Nanobody mutants against a DUF6455 domain-containing protein

The target is a DUF6455 domain-containing protein, possibly a single domain of it. The site considered here is mostly helical, with some loop residues, and mixes hydrophobic, polar and charged side chains.

Target sequence: MGIVERVGMRLERQSHLMSVMMERLGVDQERAGQEQLGLGLARAVRSCMFCHHSAECEEWLSAHGERQPEAGPEFCGNRRFFGAHS

Starting nanobody: QVQLQESGGGLVQPGGSLRLSCAASGFNFSDYFLYWVRQAPEKGLEWVSTILLRYDMIYYKDSVKGRFTVSRDNAKNTLYLQMNSLKPEDAAQYYCAREKEDDGGKIYRGQGTQVTVSS

In silico complex, binder last:
């Protein structure tokens, strides 16, 4: 498996994890998108694409199958952003 | 130099469709987050969509989901906004935008293209 394929698989994994996390935390995409006319959401996406906690994220999501836990995990770089727009 | 040029606006009846274009020059649009924003008369700018083409991630404002669709032509460095089932509240000057590379929250945008919805 080449570097391009490994990078592509990682980006797909990261985007899926972010989508599931936002859904699990009840993030309001409308509110999140309106922050700085979309710039806030773009920074959040960027953070997830380069996140070093993907395995922890997957474990956390598996353990929290119900929608809207009180808060996201402490390791998540977007915890405050997601919380502010839940 | 970074430039964005919007086109494709016009006058349509409620329920009609328009396709907006955003031609980018001075940068590879696939390397940046792109945005559609709009401004109605005497109102502030309103977020419509955030697009990261490299990751195929597109987010829409709730009121346009299912009616608006972003697409692209990589060879032409052009982003499209297909607007269906247009409503009077969609009437606005539409801009595509790219974030400037700083923390100031500033954007590059074009002159915009006018969308008018009236019976």
């Amino acid at each position: 498996m080449g570097i391009v394929e490994r990078v592509g698989m990682r980006l797909e994994r990261q985007s899926h994890l972010m989508s599931v996390m936002m859904e699990r935390l009840g993030v309001d995409q409308e509110r999140a998108g309106q922050e700085q006319l979309g710039l806030g959401l773009a920074r959040a996406v960027r953070s997830c694409m380069f996140c070093h906690h993907s395995a922890e994220c997957e474990e956390w999501l598996s353990a929290h199958g119900e929608r809207q836990p009180e808060a996201g995990p402490e390791f998540c770089g977007n915890r405050r952003f997601f919380g502010a727009h839940s | 130099q970074v430039q964005l040029q919007e086109s494709g606006g016009g006058l349509v009846q409620p329920g009609g469709s328009l396709r907006l274009s955003c031609a980018a020059s001075g940068f590879n649009f696939s390397d940046y987050f792109l945005y559609w924003v709009r401004q109605a008369p005497e109102k502030g700018l309103e977020w419509v969509s955030t697009i990261l083409l490299r990751y195929d991630m597109i987010y829409y404002k709730d009121s346009v989901k299912g009616r608006f669709t972003v697409s692209r032509d990589n060879a032409k460095n052009t982003l499209y906004l297909q607007m269906n089932s247009l409503k009077p509240e969609d009437a606005a000057q539409y801009y595509c935008a790219r974030e400037k590379e700083d923390d100031g929250g500033k954007i590059y945008r074009g002159q915009g293209t006018q969308v008018t919805v009236s019976s």

All structures and binding effects are computed rather than measured. Each mutant is made from the template, meaning the best design so far, and replacements are always in the binder.

The first mutant is Y59E, in CDR2. The starting design cannot be placed reliably, so the partners of binder Tyr59 are unknown. Per the model, Y59E probably lowers affinity. Its placement is also uncertain, so contacts offer no explanation.

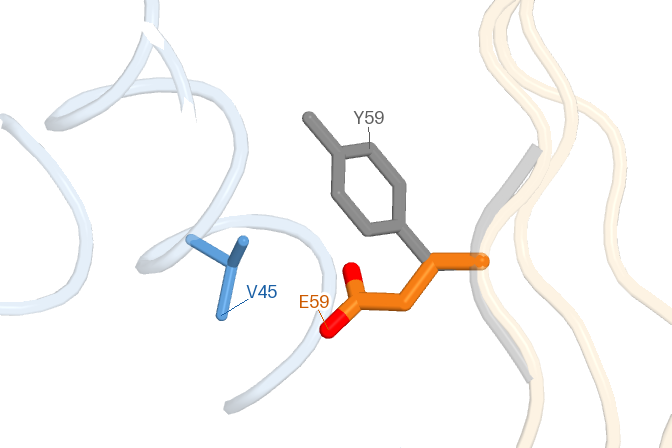
Y59E near target Val45, with the old binder superposed on the new pose, the old side chain gray, the new one orange and the target blue. Each close-up shows one of several predicted models, with close polar atoms joined by dashes; only those that persist from model to model count as bonds in the text.

Y59S puts a small polar residue in place of the same tyrosine. This variant is predicted to associate less readily than the template. Again there is no dependable pose to interpret.

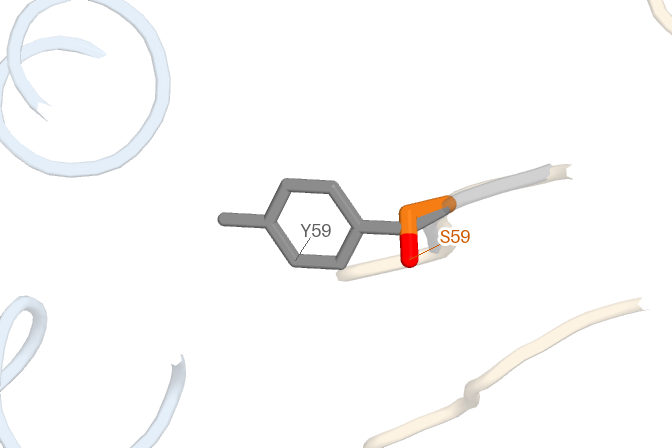
Y59S, with the old binder superposed on the new pose.

G105T replaces a CDR3 glycine whose contacts are likewise unknown. The computed effect on binding is favorable, and this becomes the template. A pose now emerges, with binder Thr105 grazing target Leu39. So slight a contact suggests that threonine may help mainly by restraining the loop.

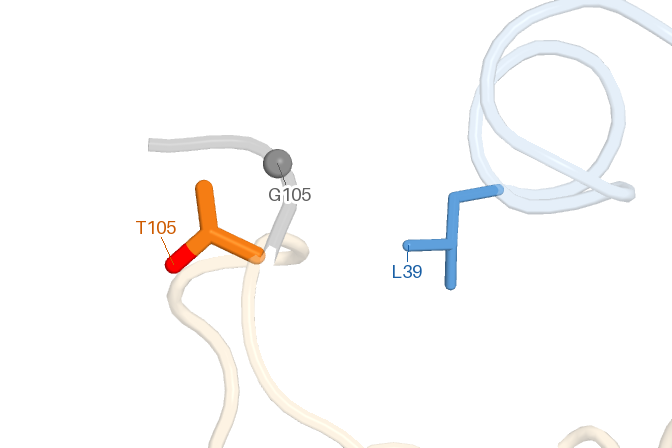
G105T beside target Leu39.

D56G+I107L changes a CDR2 and a CDR3 residue, neither in steady contact with the target. Per the model, the pair probably boosts affinity greatly, and both are carried forward. Binder Leu107 rests against target Leu37 and Leu39, while Gly56 has no lasting partner. The binder also shifts: CDR1 leaves the target's N-terminus, and binder Leu52 and Tyr55 reach target Val45, with Leu52 also meeting target Ala42. Hydrophobic burial plausibly explains the gain, though neither replacement can be credited alone.

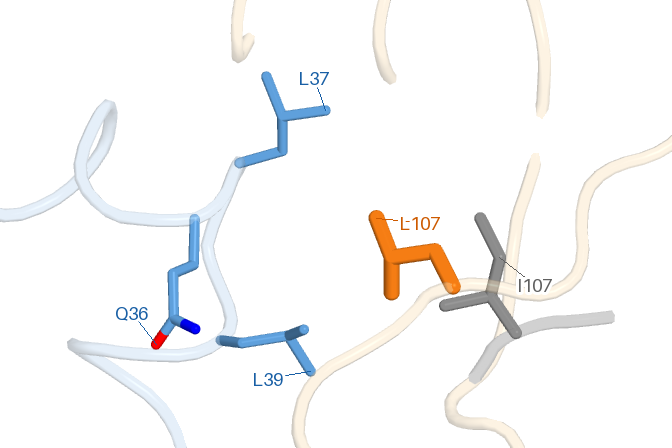
I107L with target Gln36, Leu37 and Leu39.

Y55F+D102E alters CDR2 Tyr55, which lies against target Leu11, Val45 and Met49, and CDR3 Asp102, which has no stable partner. The variant is expected to associate less readily than the template. Binder Phe55 retains only target Leu11, and binder Glu102 brushes target Arg46. The reduced packing may account for the decline.

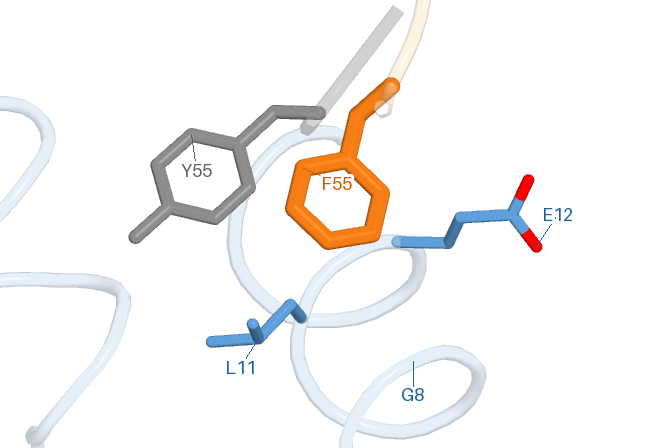
Y55F near target Gly8, Leu11 and Glu12, with the old binder superposed on the new pose.

D102E alone lengthens that unengaged aspartate. The predicted effect is about neutral, and the template stays. Binder Glu102 also finds no steady partner, so the preceding loss seems to involve Y55F or the combination.

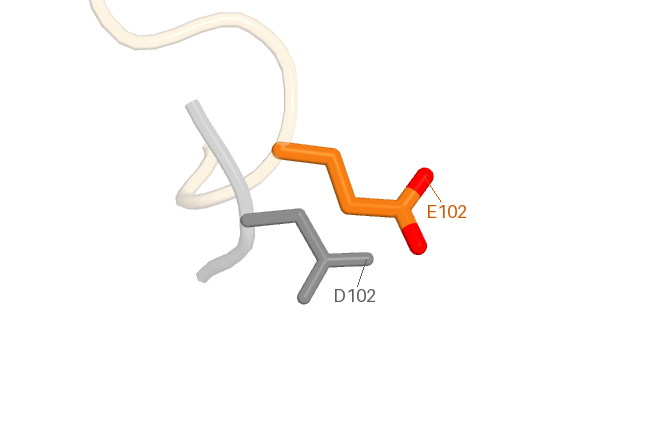
Close-up of D102E.

Y59L replaces binder Tyr59, which now covers target Leu41 and Val45. Per the model, it probably lowers affinity. Leucine reaches only target Leu41, and binder Asp62 loses its backbone hydrogen bond with target Glu30. Hydrophobicity alone seems insufficient without the ring's reach.

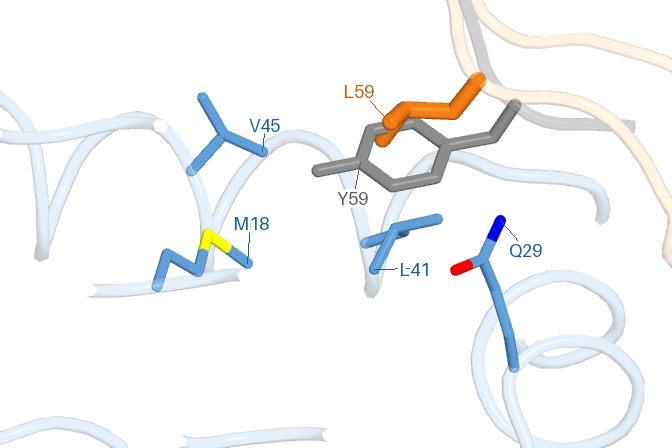
Y59L with target Met18, Gln29, Leu41 and Val45.

L52N+Y55F changes CDR2 Leu52, on target Ala42 and Val45, and Tyr55, on target Leu11, Val45 and Met49. The variant is predicted to associate about as readily as the template and is not kept. Binder Asn52 disengages, but Phe55 keeps the tyrosine's partners and adds target Phe50, while binder Phe33 gains target Val45. These changes may offset each other.

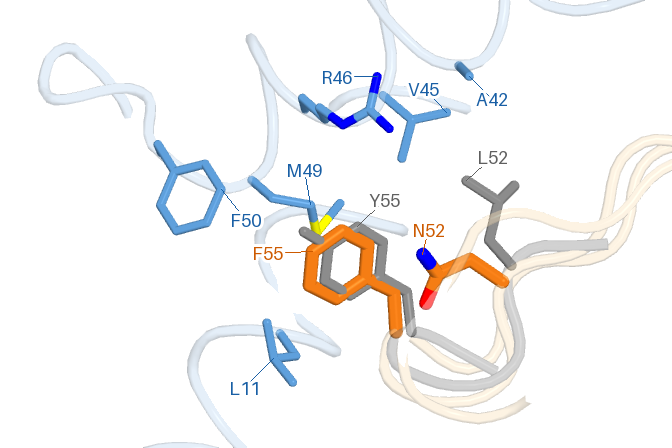
L52N+Y55F with target Leu11, Ala42, Val45, Arg46, Met49 and Phe50.

Y35L+T50L replaces CDR1 Tyr35, seated on target Gly38, Leu39 and Ala42, and CDR2 Thr50, which just reaches that glycine. The modelled effect on binding is detrimental. Binder Leu50 gains target Leu41 and Ala42, but Leu35 keeps only target Gly38, and binder Leu52 loses target Ala42. The new packing apparently cannot make up for the old.

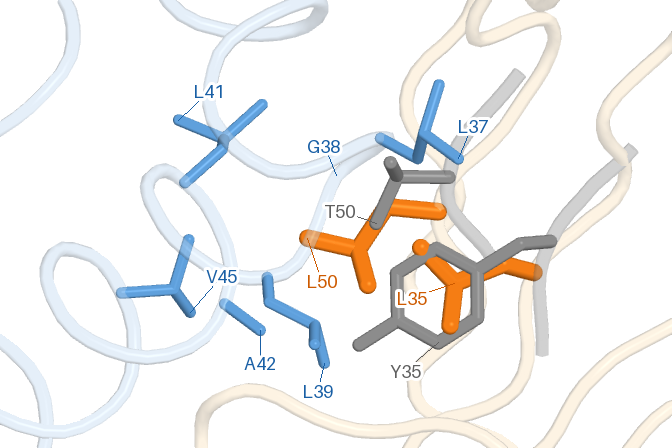
Y35L+T50L with target Leu37, Gly38, Leu39, Leu41, Ala42 and Val45.

Y59N exchanges the ring over target Leu41 and Val45 for a short amide. Per the model, affinity probably falls sharply. The binder can no longer be placed reliably, suggesting that this tyrosine helps anchor it on the hydrophobic helix face.

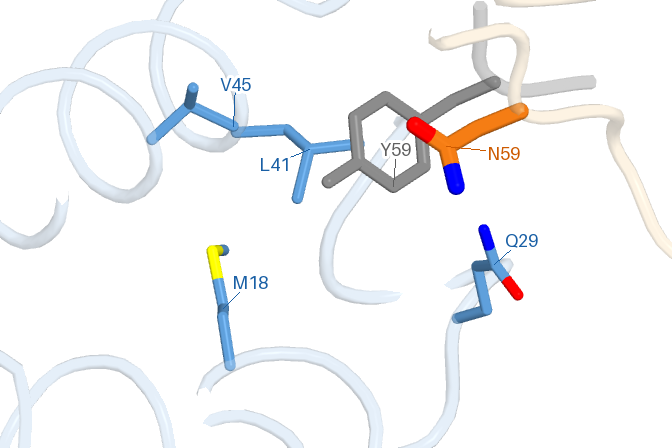
Y59N with target Met18, Gln29, Leu41 and Val45.

K100G+T105D alters CDR3, where Lys100 has no steady contact and Thr105 skims target Gln36 and Leu39. The variant is expected to associate less readily than the template. Local contacts are unchanged, but binder Leu52 and Tyr55 both leave target Val45, which binder Phe33 picks up. An altered CDR3 may shift how CDR2 sits.

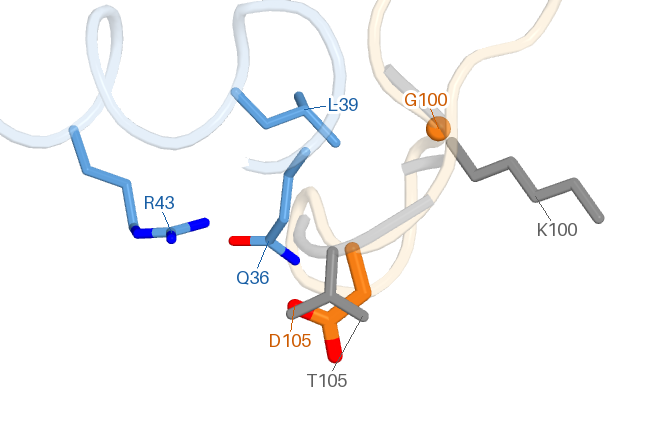
K100G+T105D with target Gln36, Leu39 and Arg43.

F33E replaces CDR1 Phe33, which leans on target Ala42 and Arg46. The computed effect is roughly neutral, and the template stays. Binder Glu33 keeps the alanine contact and forms a salt bridge with the arginine, while binder Tyr55 trades target Leu11 for Arg46. The ring seems dispensable, and the cost of desolvating the charges may cancel the bridge's benefit.

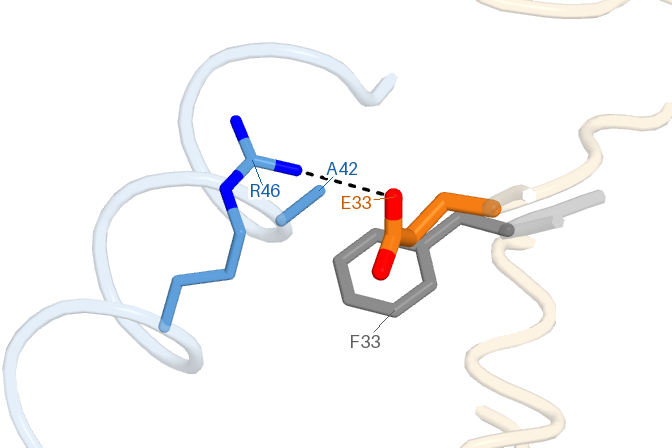
F33E with target Ala42 and Arg46.

F33W enlarges the same ring beside target Ala42 and Arg46. Per the model, it probably lowers affinity. Binder Trp33 occupies target Ala42 and Val45, while binder Leu52 loses both and Tyr55 loses the valine. The indole likely crowds out its neighbors.

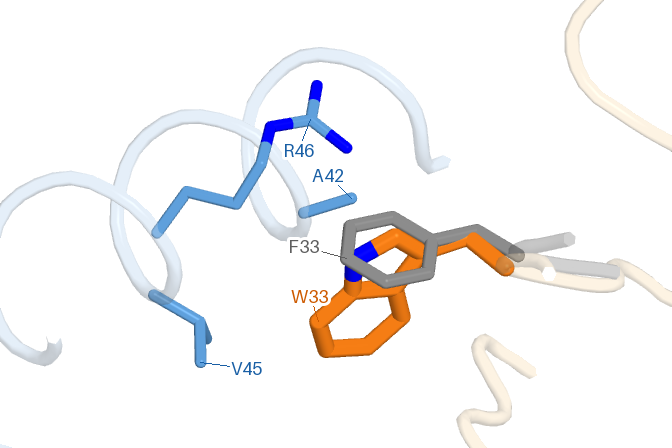
F33W with target Ala42, Val45 and Arg46.

G104H+L107F changes CDR3 Gly104, lightly touching target Leu39 and Arg43, and Leu107, on target Leu37 and Leu39. The variant is predicted to associate less readily than the template. Both positions keep their partners, but binder Leu52 slides from target Ala42 and Val45 to Met49, and binder Tyr55 also loses the valine. Added bulk in CDR3 may displace CDR2.

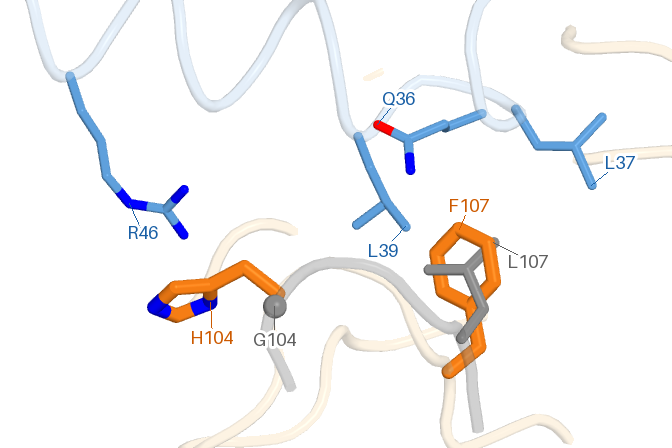
G104H+L107F with target Gln36, Leu37, Leu39 and Arg46.

L107E puts a charge where binder Leu107 meets target Leu37 and Leu39. The predicted effect is strongly detrimental. Glu107 holds no steady contact, binder Lys106 takes over the two leucines, and binder Glu99 and Leu52 lose packing. A carboxylate is presumably too costly to bury on this nonpolar patch.

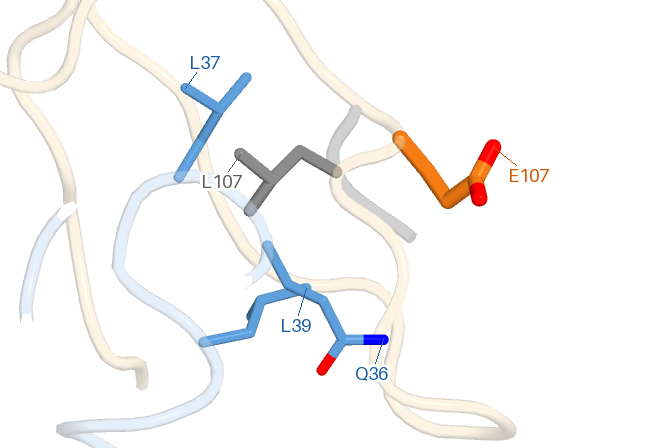
L107E with target Gln36, Leu37 and Leu39.

F33N swaps the ring on target Ala42 and Arg46 for a small amide. Per the model, it probably boosts affinity, and it joins the template. Binder Asn33 only grazes the alanine, and binder Tyr55 moves from target Leu11 to Arg46. Less bulk may let neighbors settle, consistent with the tryptophan result. F33E produces the same tyrosine shift without a gain, however, so contacts explain this only partly.

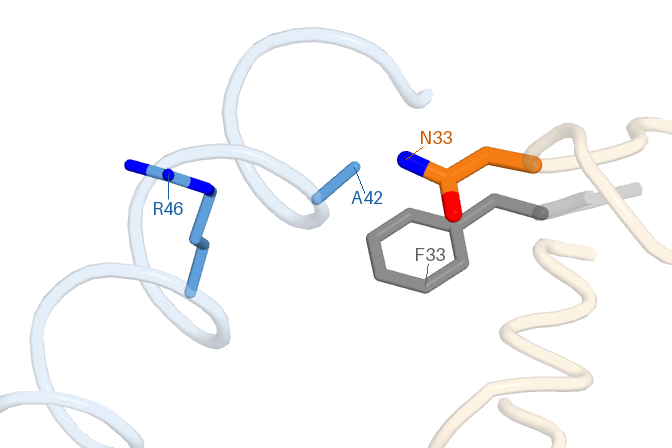
F33N with target Ala42 and Arg46.

Y55F removes the hydroxyl from binder Tyr55, now on target Val45, Arg46 and Met49. The variant is expected to associate about as readily as the template and is not kept. Phe55 holds those partners and adds target Phe50, so the hydroxyl appears unimportant in this template.

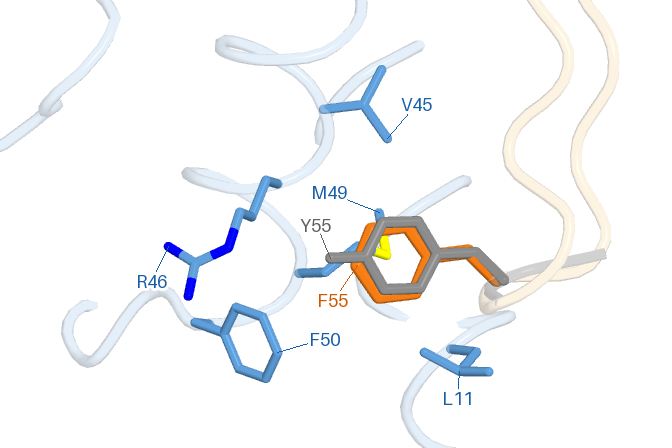
Y55F with target Leu11, Val45, Arg46, Met49 and Phe50.

Y35V shortens the binder side chain spanning target Gly38, Leu39 and Ala42. The modelled effect is severely detrimental. Valine reaches only the glycine, and binder Tyr55 loses target Val45. Binder Asn33 and Thr50 close in on the alanine, and Thr50 hydrogen-bonds to the glycine's backbone, without compensating. A large ring likely fills the space over target Gly38 better than valine or leucine.

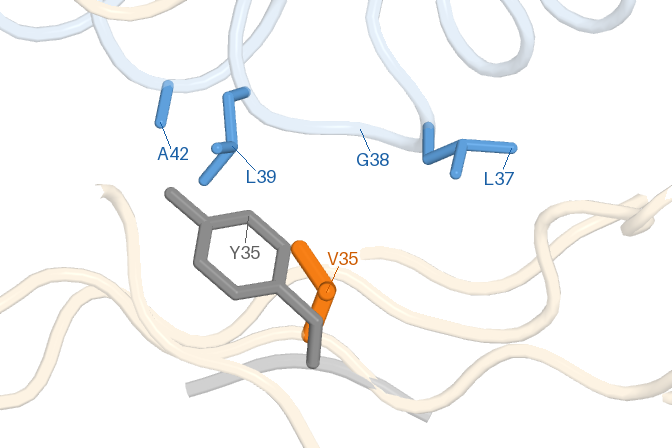
Y35V with target Leu37, Gly38, Leu39 and Ala42.

Y55F+D102E is repeated on the Asn33 template, where binder Tyr55 contacts target Val45, Arg46 and Met49 and binder Asp102 is unengaged. Per the model, the pair probably leaves affinity about unchanged, and the template stays. Phe55 trades target Val45 for Phe50, and Glu102 stays free. The same pair fared worse earlier, so its effect seems to depend on binder position 33.

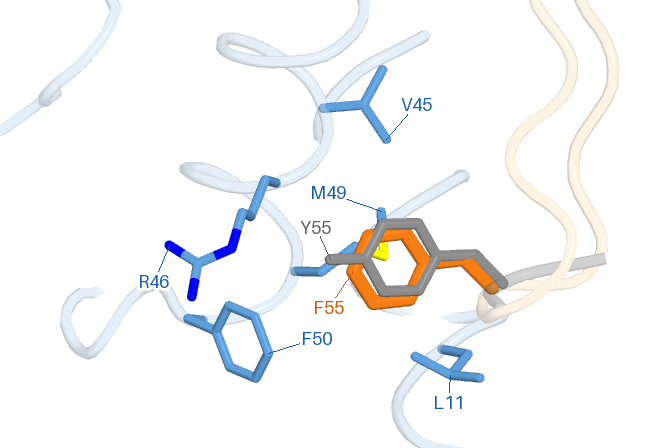
Y55F in the double mutant, with target Leu11, Val45, Arg46, Met49 and Phe50.

The best design carries F33N+D56G+G105T+I107L. It is predicted to bind far better than the start, with a moderately confident interface.

Final nanobody: QVQLQESGGGLVQPGGSLRLSCAASGFNFSDYNLYWVRQAPEKGLEWVSTILLRYGMIYYKDSVKGRFTVSRDNAKNTLYLQMNSLKPEDAAQYYCAREKEDDGTKLYRGQGTQVTVSS

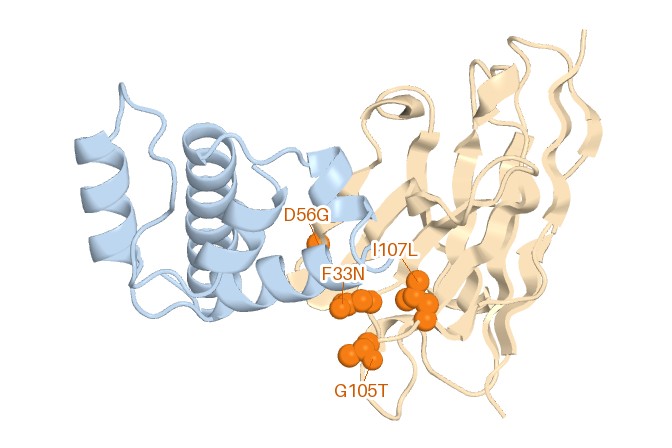
The final complex, with the target pale blue, the binder pale orange and side chains that differ from the start as orange spheres.

The predictions favor a binder that covers the target's hydrophobic surface from Leu37 to Met49. They prefer tyrosine at binder position 35, over target Gly38, Leu39 and Ala42, tyrosine at 59, over target Leu41 and Val45, and leucine at 107, against target Leu37 and Leu39. Binder position 33 does best with a small neutral amide, alongside which either tyrosine or phenylalanine serves at 55, and threonine is preferred to glycine at 105. Untested framework residues complete the modelled interface: Leu45 and Trp47 lie on target Leu37 and form backbone hydrogen bonds with target Gln34, and binder Lys61 pairs with target Glu30. The predictions disfavor smaller side chains at binder positions 35 and 59, an acidic one at 107, tryptophan at 33, and changes that draw both Leu52 and Tyr55 off target Val45.